# Reshaping a minibinder against a VRR-NUC domain

The starting design is a 90-residue minibinder with three helices, modelled against a VRR-NUC domain-containing protein from Geodermatophilaceae.

Target sequence: MAEYRMSEAQLQDAILELAELRGWLFFHDYDSRRNNPGWPDLFLLHPRTGEIVIAELKAARGRLSGDQKVWIAAFAVAGITVHVWRPIDLTNGQINRALTPGTAPSRTVVTCYPVERYL

Starting binder: MDAREYRRLRREINRLANEMLEGIFEVDLGDISDEEADRIFRAGQRDVRKARRIASGFSEEEARDFIRALRKLLYLIRQLIEVILRARRQ

Modelled complex:
């Protein structure tokens, strides 16, 4: 019941606190994203494991916008899953599993090019 | 290294990771050109090189982990831009 009343902002704060405790680097939301509306809310990088977690956050009954759906699809074509998290995901284990280093799916980063090719 | 220094260096590397992602946000990816894509990638490579200098304050293994993670981030950015450029040709 309490999860269903949690706002998106409260959900984000809870997730970022957990992510920081577990050693994730995280992307702050900046106004500069106005050129690419619908970009996911959370972008987390774990330095020890190299895992990347990307998530869109919604209140219990919030809907994805068309722009959000387009970005989620683009990530999927690149082989990268964008989570869509709601407050219930704090208690059903989904968020906890994704933020526990070493348990994220290995396909969150597509490796079709050698890393040294880019750097 | 003490905890204060560790947190400071970690914040600097996190700032560089944010710069790599913000390079995307300064352009409309729906209109991105090959030249803009190249500029974004080169800026990200500079950020990785800057991160190497910051990372010299960590243990060798930690430094390698941070740099590997930033390279994976740069690679992800490349993958997204390639998907968008390919979609535009259709």
């Amino acid at each position: 019941m309490a999860e269903y009343r949690m706002s998106e902002a409260q959900l984000q704060d809870a997730i970022l606190e957990l992510a920081e405790l577990r050693g994730w680097l995280f992307f702050h939301d900046y106004d500069s994203r106005r050129n690419n509306p619908g970009w996911p809310d959370l972008f987390l990088l774990h330095p020890r494991t190299g895992e990347i977690v990307i998530a869109e956050l919604k209140a219990a009954r919030g809907r994805l916008s068309g722009d959000q759906k387009v970005w989620i699809a683009a990530f999927a074509v690149a082989g990268i899953t964008v989570h869509v998290w709601r407050p219930i995901d704090l208690t059903n284990g989904q968020i906890n599993r994704a933020l526990t280093p070493g348990t994220a799916p290995s396909r969150t980063v597509v490796t079709c090019y050698p890393v040294e090719r880019y750097l | 290294m003490d905890a204060r220094e560790y947190r400071r260096l970690r914040r600097e590397i996190n700032r560089l990771a944010n710069e790599m992602l913000e390079g995307i946000f300064e352009v409309d990816l729906g209109d991105i050109s090959d030249e803009e894509a190249d500029r974004i990638f080169r800026a990200g490579q500079r950020d990785v090189r800057k991160a190497r200098r910051i990372a010299s304050g960590f243990s060798e293994e930690e430094a390698r982990d941070f740099i590997r993670a930033l390279r994976k981030l740069l690679y992800l950015i490349r993958q997204l831009i390639e998907v968008i450029l390919r979609a535009r040709r259709q």

Helix 1 runs along the target's loop from Gly23 to His28, and the binder loop that follows reaches target Asn36 and Trp71. Helix 3 covers a largely hydrophobic surface that includes target Phe43, Leu45, Ile52 and Phe75, while helix 2 meets the target's C-terminal tail.

All structures and binding effects here are inferred by computation, not observed in experiments. Each candidate is made from, and compared with, the working design, the best so far. Residues are the binder's unless assigned to the target.

## The two long helices

The first candidate is Phe25→Met, at the end of helix 1. Phe25 rests against target Phe27, Ser32, Arg33 and Trp39, and its backbone hydrogen-bonds to target Asn35. The variant's predicted engagement with the target intensifies, and it becomes the working design. Met25 lies against target Asn36 and Trp39, where a flexible hydrophobic chain may fit more easily than a rigid ring.

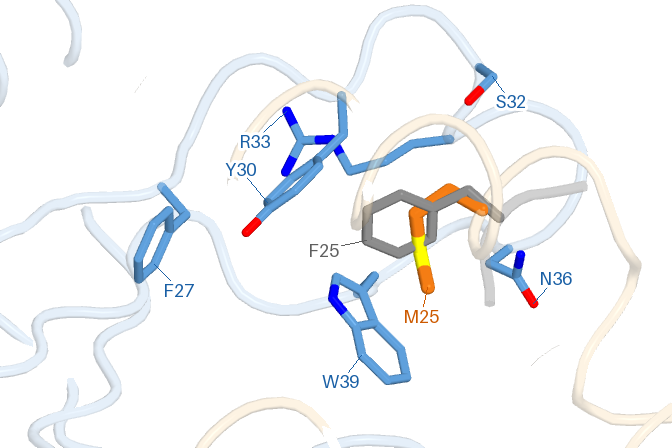
Phe25→Met near target Phe27, Asn36 and Trp39, with the old side chain gray, the new one orange and the target's residues blue. Only one of the repeated predictions is pictured each time, with dashes for its possible hydrogen bonds; the text counts only contacts that most of the models share.

Arg71→Asn/Arg78→Gly/Ile84→Leu alters helix 3. In the working design, neither arginine has a steady target contact, and Ile84 touches target Trp71. With these substitutions we expect tighter binding, and all three are carried forward. The pose shifts, yet none of the new residues makes a steady contact, so the contacts do not explain the gain.

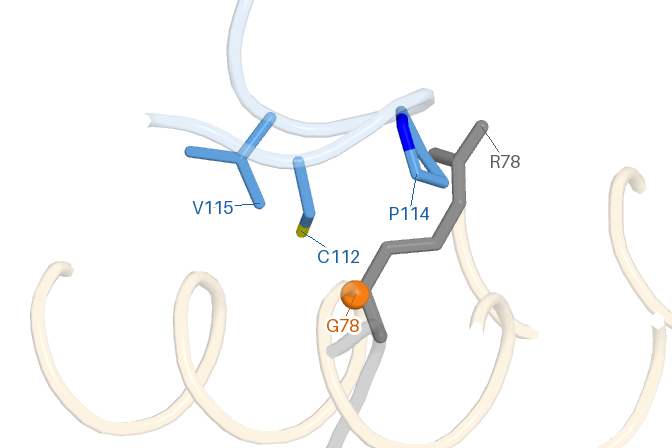
Arg78→Gly near target Cys112, Pro114 and Val115, with the old binder laid onto the new pose.

In Arg10→Ile/Met25→Phe/Tyr75→Ala, Arg10 starts out hydrogen-bonded to the backbone of target Gly23 and Trp24. Met25 touches target Phe27, Tyr30, Asn36 and Trp39, and Tyr75 meets target Val110 and Thr111. In simulations, this variant binds far less favorably than the working design. Ile10 touches target Pro47, Phe25 lies against target Phe27, Arg34 and Trp39, and Ala75 grazes target Val115. Losing the arginine's hydrogen bonds and undoing the methionine may both contribute.

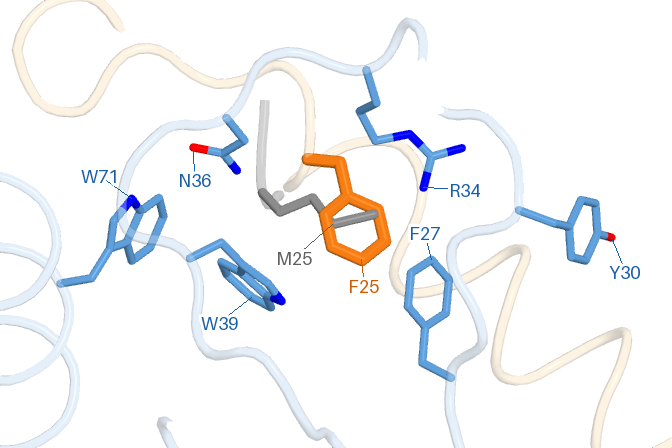
Met25→Phe among target Phe27, Arg34, Asn36 and Trp39.

Lys72→Val replaces a helix 3 residue that lies against target Gly50 and hydrogen-bonds to its backbone. The predicted effect on affinity is strongly detrimental. No reliable pose emerges. Valine cannot make that bond and is less suited to a helix, either of which might matter in this design.

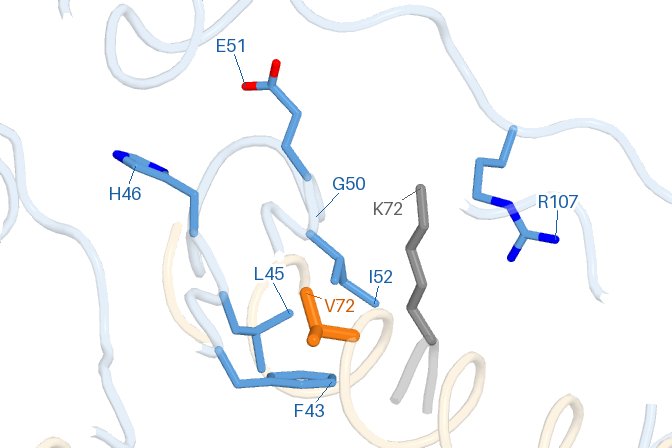
Lys72→Val near target Leu45, Gly50 and Ile52, with the variant laid onto the earlier pose.

Leu21→Val/Ala69→Thr/Glu82→Arg involves both long helices. Leu21 nestles among target Phe27, Trp39 and Phe43, Ala69 sits against target Leu45 and Pro47, and Glu82 brushes target Tyr113. Modelled engagement fades sharply. The binder adopts a different pose, with no steady contact from any new residue. Valine may be too short for the aromatic cluster, or threonine too bulky for alanine's place.

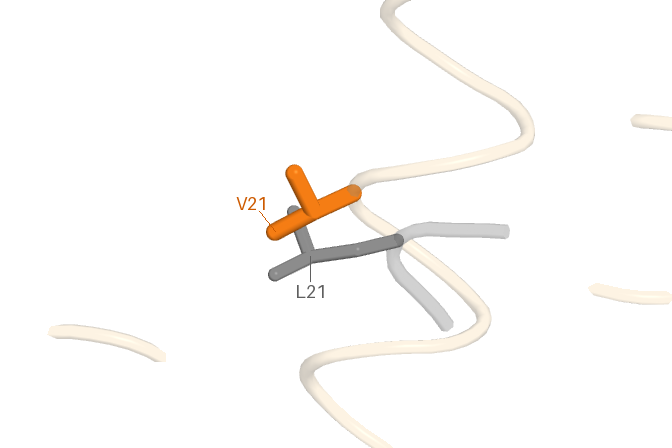
Leu21→Val, with the old binder laid onto the new pose and no target residue near enough to draw.

## The binder's loop and the edges of the site

Glu26→Gly/Gly30→Arg/Gln79→Arg changes two loop residues and one in helix 3. Glu26 forms a salt bridge with target Arg34, and Gly30 has no steady partner. Gln79 touches target Cys112 and hydrogen-bonds to the backbone of target Ala78. If we introduce this set, the model shows tighter binding, making it the working design. The salt bridge disappears and Arg30 stays free, but Arg79 bonds to the backbone of target Val77. Glu22 gains contact with target Phe27, and Val27 with target Trp71. Glycine may let the loop settle, and arginine suits the carbonyls exposed at a target helix's end, though their contributions cannot be separated.

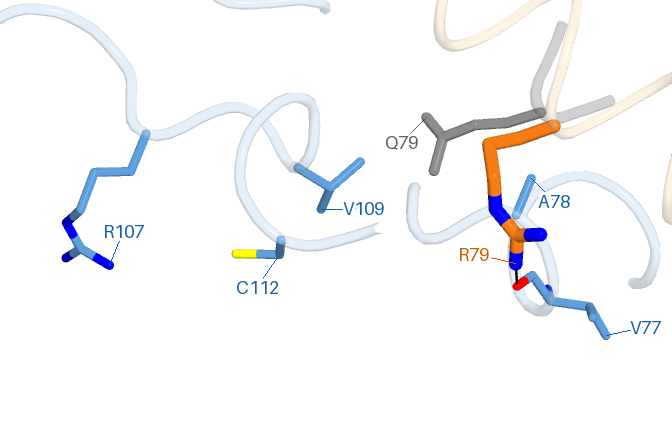
Gln79→Arg beside target Val77, Ala78 and Cys112.

Next comes Arg10→Glu/Leu21→Gly/Gln45→Glu. Arg10 bonds to the backbone of target Gly23, Leu21 fills the aromatic cluster, and Gln45 in helix 2 now has no steady contact. The simulated complex is far less favorable than that of the working design. The pose shifts, neither glutamate engages, Gly21 only skims target Phe27, and Asn14 loses its bond to target Phe26. Glutamate cannot donate arginine's hydrogen bond and glycine has no side chain to bury, so helix 1 probably loses two supports.

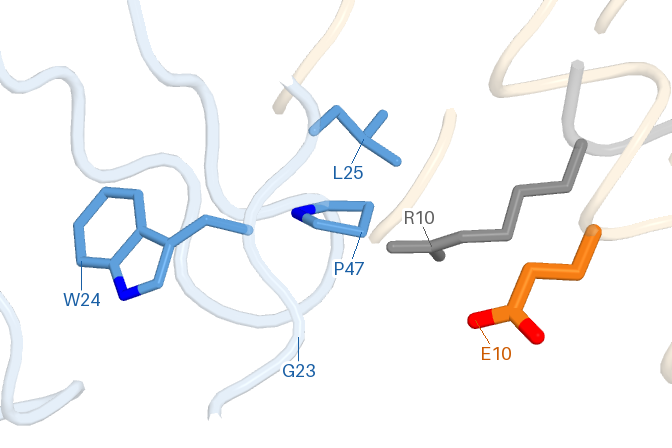
Arg10→Glu near target Gly23, Trp24 and Leu25.

In Asn14→Glu/Leu29→Pro/Ala63→Tyr, the original Asn14 touches target Leu25 and bonds to the backbone of target Phe26. Leu29 rests on target Val70 and Trp71, while Ala63 has no steady partner. The computed effect on affinity is severely detrimental. The model finds no convincing pose. One possible cause is that glutamate, longer and charged, cannot reproduce the asparagine's backbone bond.

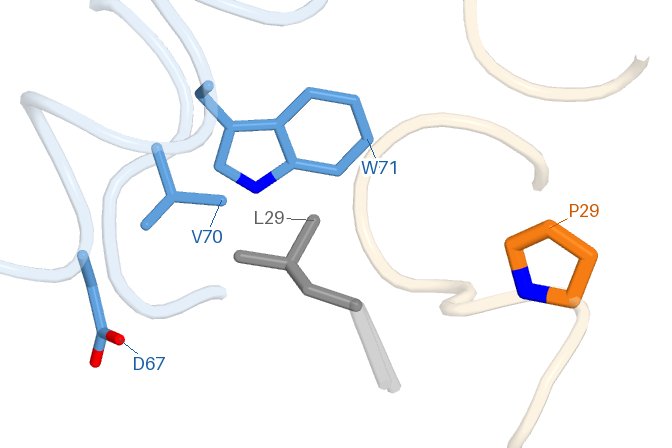
Leu29→Pro near target Asp67, Val70 and Trp71, with the variant laid onto the earlier pose.

Asn18→Gln/Glu19→Lys/Gly78→Arg includes one residue with a steady contact, Asn18, which lies against target Phe27. Predicted engagement remains steady, and the working design stays. Gln18 keeps that contact and adds target Tyr30, while Lys19 and Arg78 remain free. A longer neutral amide appears to fit here.

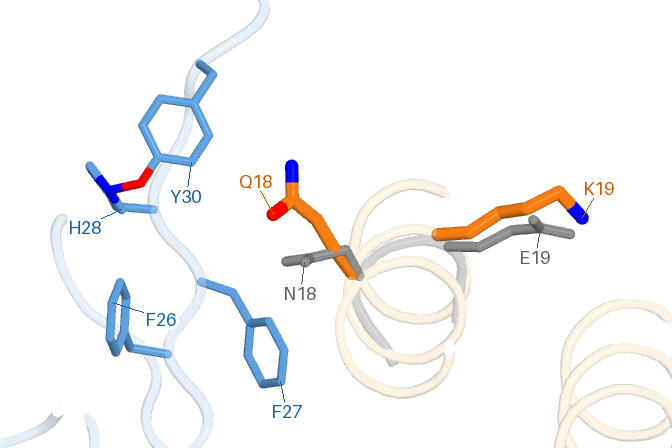
Asn18→Gln and Glu19→Lys near target Phe27, His28 and Tyr30.

Leu29→Pro/Gln45→Glu/Gly78→Arg pairs the loop's contact on target Val70 and Trp71 with two unengaged positions. Here we expect steady binding, so nothing is carried forward. Pro29 preserves both contacts, presumably through its nonpolar ring, and the other two stay unengaged. Proline thus seems an unlikely sole cause of the earlier lost pose.

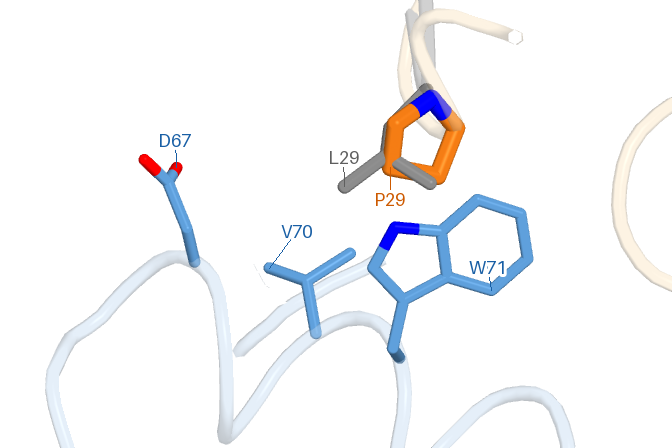
Leu29→Pro against target Val70 and Trp71.

## Helix 3 and its neighbors

Lys72→Val/Tyr75→Gly/Ala87→Met lies entirely in helix 3. Lys72 touches target Gly50, and the other two currently lack steady contacts. In simulations, the variant binds about as favorably as the working design, which is retained. Val72 grazes target Gly50, Ile52 and Thr108, and Gly75 and Met87 make only faint contacts. Phe41 and Ile81 reach target Tyr113, and Arg68 reaches target Pro105. These additions may compensate, so the cost of Val72 seems to depend on its surroundings.

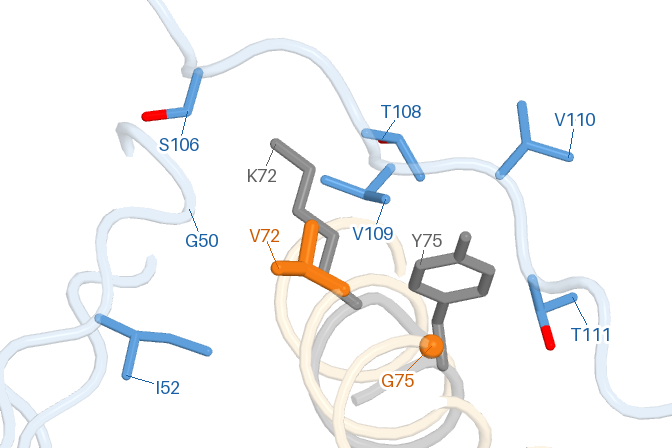
Lys72→Val and Tyr75→Gly near target Gly50, Ile52, Thr108 and Thr111.

Val48→Ala/Ala63→Tyr/Lys72→Val replaces the same lysine on target Gly50, plus two residues without steady contacts. The expected effect on affinity is detrimental. Val72 meets target Leu45, Ile52 and Tyr113, Ala48 brushes target Leu119, and Tyr63 is free. However, Glu22 and Met25 leave target Phe27, and Val27 leaves target Trp71. Gains near valine may not offset losses elsewhere.

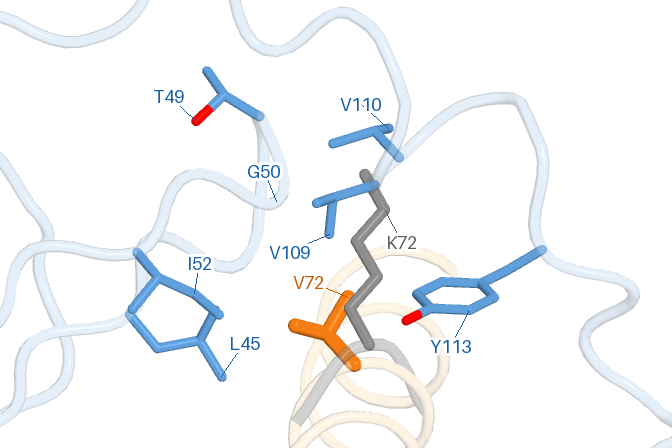
Lys72→Val near target Leu45, Ile52 and Tyr113.

Leu80→Asn changes a residue set against Ala74, Phe75 and Ala78 of a target helix. The variant's predicted engagement fades drastically. No trustworthy pose is found. This nonpolar patch probably offers an amide few hydrogen bonds in exchange for the water it must shed.

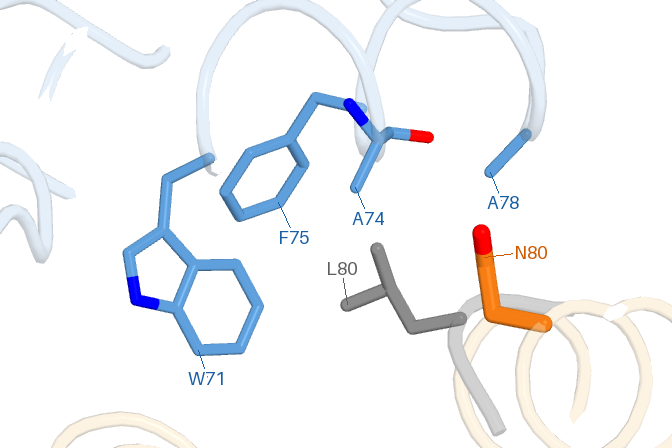
Leu80→Asn near target Ala74, Phe75 and Ala78, with the variant laid onto the earlier pose.

In Leu21→Met/Leu29→Val/Tyr75→Asn, Leu21 occupies the aromatic cluster, Leu29 covers target Val70 and Trp71, and Tyr75 has no steady partner. Introducing these gives steady binding in the model, and the working design is kept. Met21 still reaches target Phe27, Trp39 and Phe43, Val29 keeps both loop contacts, and Asn75 skims target Val115. Methionine apparently supplies the reach that valine and glycine lack at position 21.

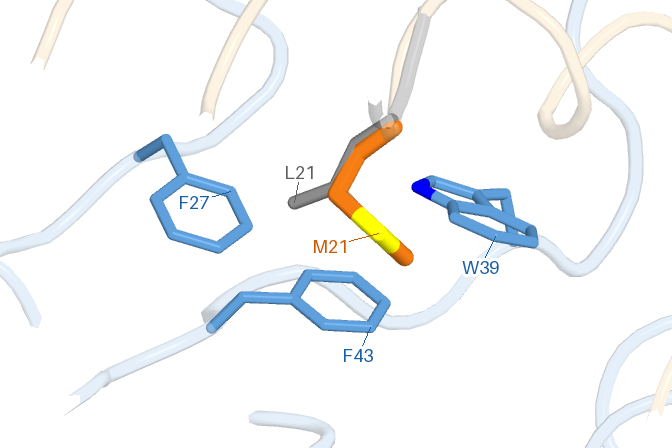
Leu21→Met among target Phe27, Trp39 and Phe43.

Arg52→Ala removes a helix 2 side chain with no steady target contact. In simulations, this variant binds far less favorably than the working design. It yields no dependable pose, which the contacts do not explain. Arg52 might support the binder's own fold.

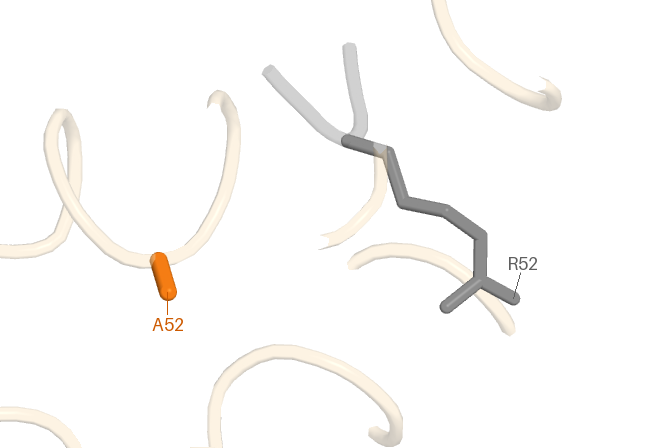
Arg52→Ala, with the variant laid onto the earlier pose and no target residue within drawing range.

Leu29→Pro/Tyr75→Gly/Leu85→Pro again changes the loop residue on target Val70 and Trp71, along with two unengaged helix 3 residues. No effect on affinity is expected, and the working design stands. Pro29 holds both contacts, while Gly75 and Pro85 make no steady ones. Proline usually disrupts helices, but position 85 may be close enough to the end to tolerate it.

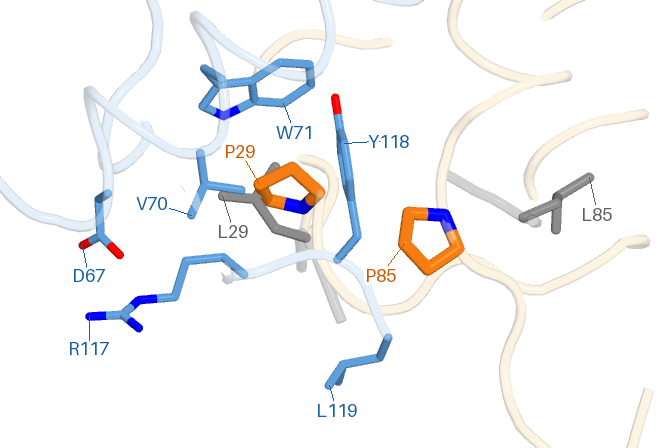
Leu29→Pro and Leu85→Pro, shown with target Val70, Trp71, Tyr118 and Leu119.

## The surface around target Phe43

In Asn18→Asp/Leu73→Ile/Leu76→Phe, Asn18 initially touches target Phe27. Leu73 rests on target Phe43 and Leu45, and Leu76 on target Phe43, Ile52 and Ile80. Computed engagement fades steeply. Ile73 keeps its partners and Phe76 reaches target Ile54 and Phe75, but the pose shifts. Asp18 only brushes the target, and Asn14 loses its backbone bond. Extra bulk may displace helix 1, or a charge may suit position 18 poorly.

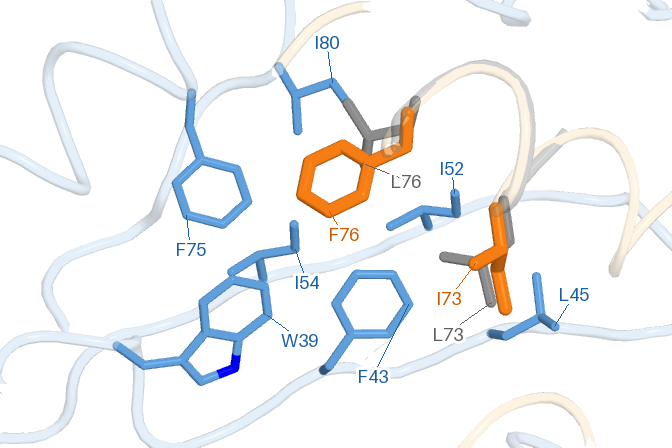
Leu76→Phe and Leu73→Ile near target Phe43, Leu45, Ile52 and Phe75.

Leu76→Gln changes only the leucine on target Phe43, Ile52 and Ile80. With this substitution, we predict looser binding. Gln76 keeps the two isoleucines but loses target Phe43, and Val27 slips off target Trp71. A polar tip probably fits this oily surface less well.

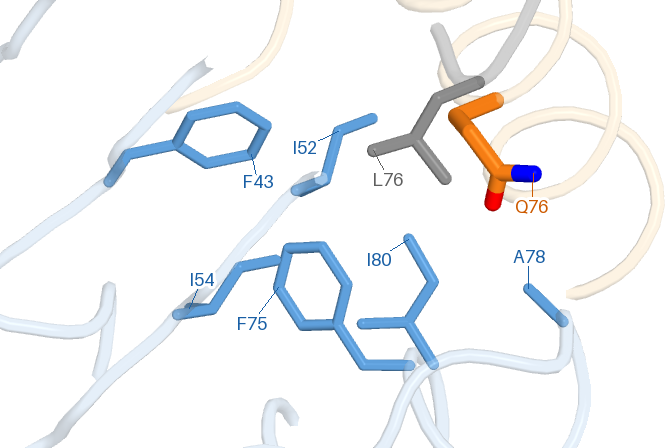
Leu76→Gln near target Phe43, Ile52 and Ile80.

Asp65→Gly/Phe66→Trp/Leu73→Phe runs along helix 3. Asp65 touches target Arg48, Phe66 covers target Leu25 and Pro47, and Leu73 meets target Phe43 and Leu45. The modelled complex is much less favorable than that of the working design. Gly65 retains only faint contacts, Trp66 adds a backbone bond with target Pro47, and Phe73 trades target Leu45 for target Phe27. The pose shifts, and Arg10 and Asn14 both lose their hydrogen bonds, suggesting that the larger rings push helix 1 out of place.

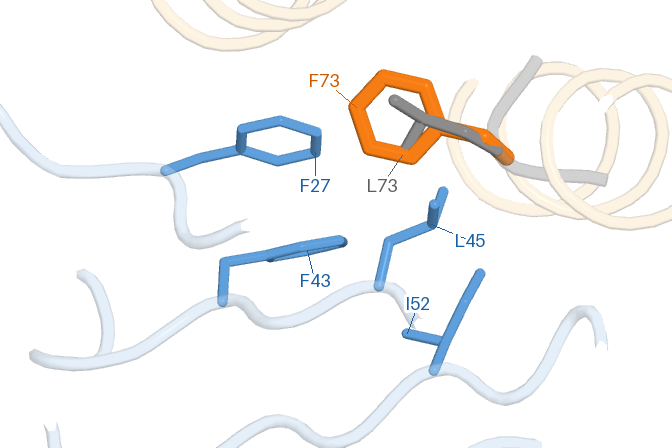
Leu73→Phe near target Phe27, Phe43 and Leu45.

## The interface as a whole

The best design carries Phe25→Met/Glu26→Gly/Gly30→Arg/Arg71→Asn/Arg78→Gly/Gln79→Arg/Ile84→Leu. It is predicted to bind far better than the start, with a confidently modelled interface in which Leu84 also reaches target Trp71.

Final binder: MDAREYRRLRREINRLANEMLEGIMGVDLRDISDEEADRIFRAGQRDVRKARRIASGFSEEEARDFIRALNKLLYLIGRLIEVLLRARRQ

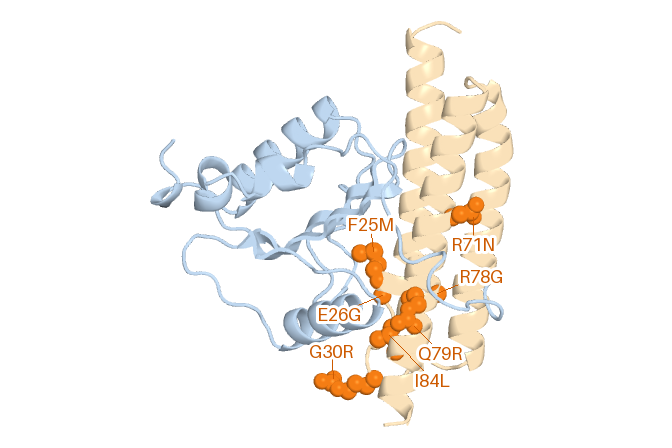
The whole final complex, with the target pale blue, the binder pale orange and the side chains that differ from the start as orange spheres.

The predictions favor a hydrophobic center of well-matched size. Leucine or methionine at binder position 21 fills the space among target Phe27, Trp39 and Phe43, with methionine preferred to phenylalanine at 25. Leucines at 73, 76 and 80 cover the surface from target Phe43 to Phe75, flanked by Phe66 and the small Ala69. Single substitutions give the clearest evidence for keeping 76 and 80 nonpolar.

Around that center, the models favor hydrogen bonds to the target's backbone from Arg10, Asn14 and Arg79, and a neutral amide at 18, although this evidence comes from combined substitutions. Position 29 accepts leucine, valine or proline against target Val70 and Trp71, and positions 75 and 78 appear permissive in the final design.

The predictions argue against polar residues in the center and, less directly, against shortening residue 21 or enlarging residues 66, 73 and 76. They also favor keeping Lys72, whose replacement never improves a candidate, and Arg52, despite its lack of a steady target contact.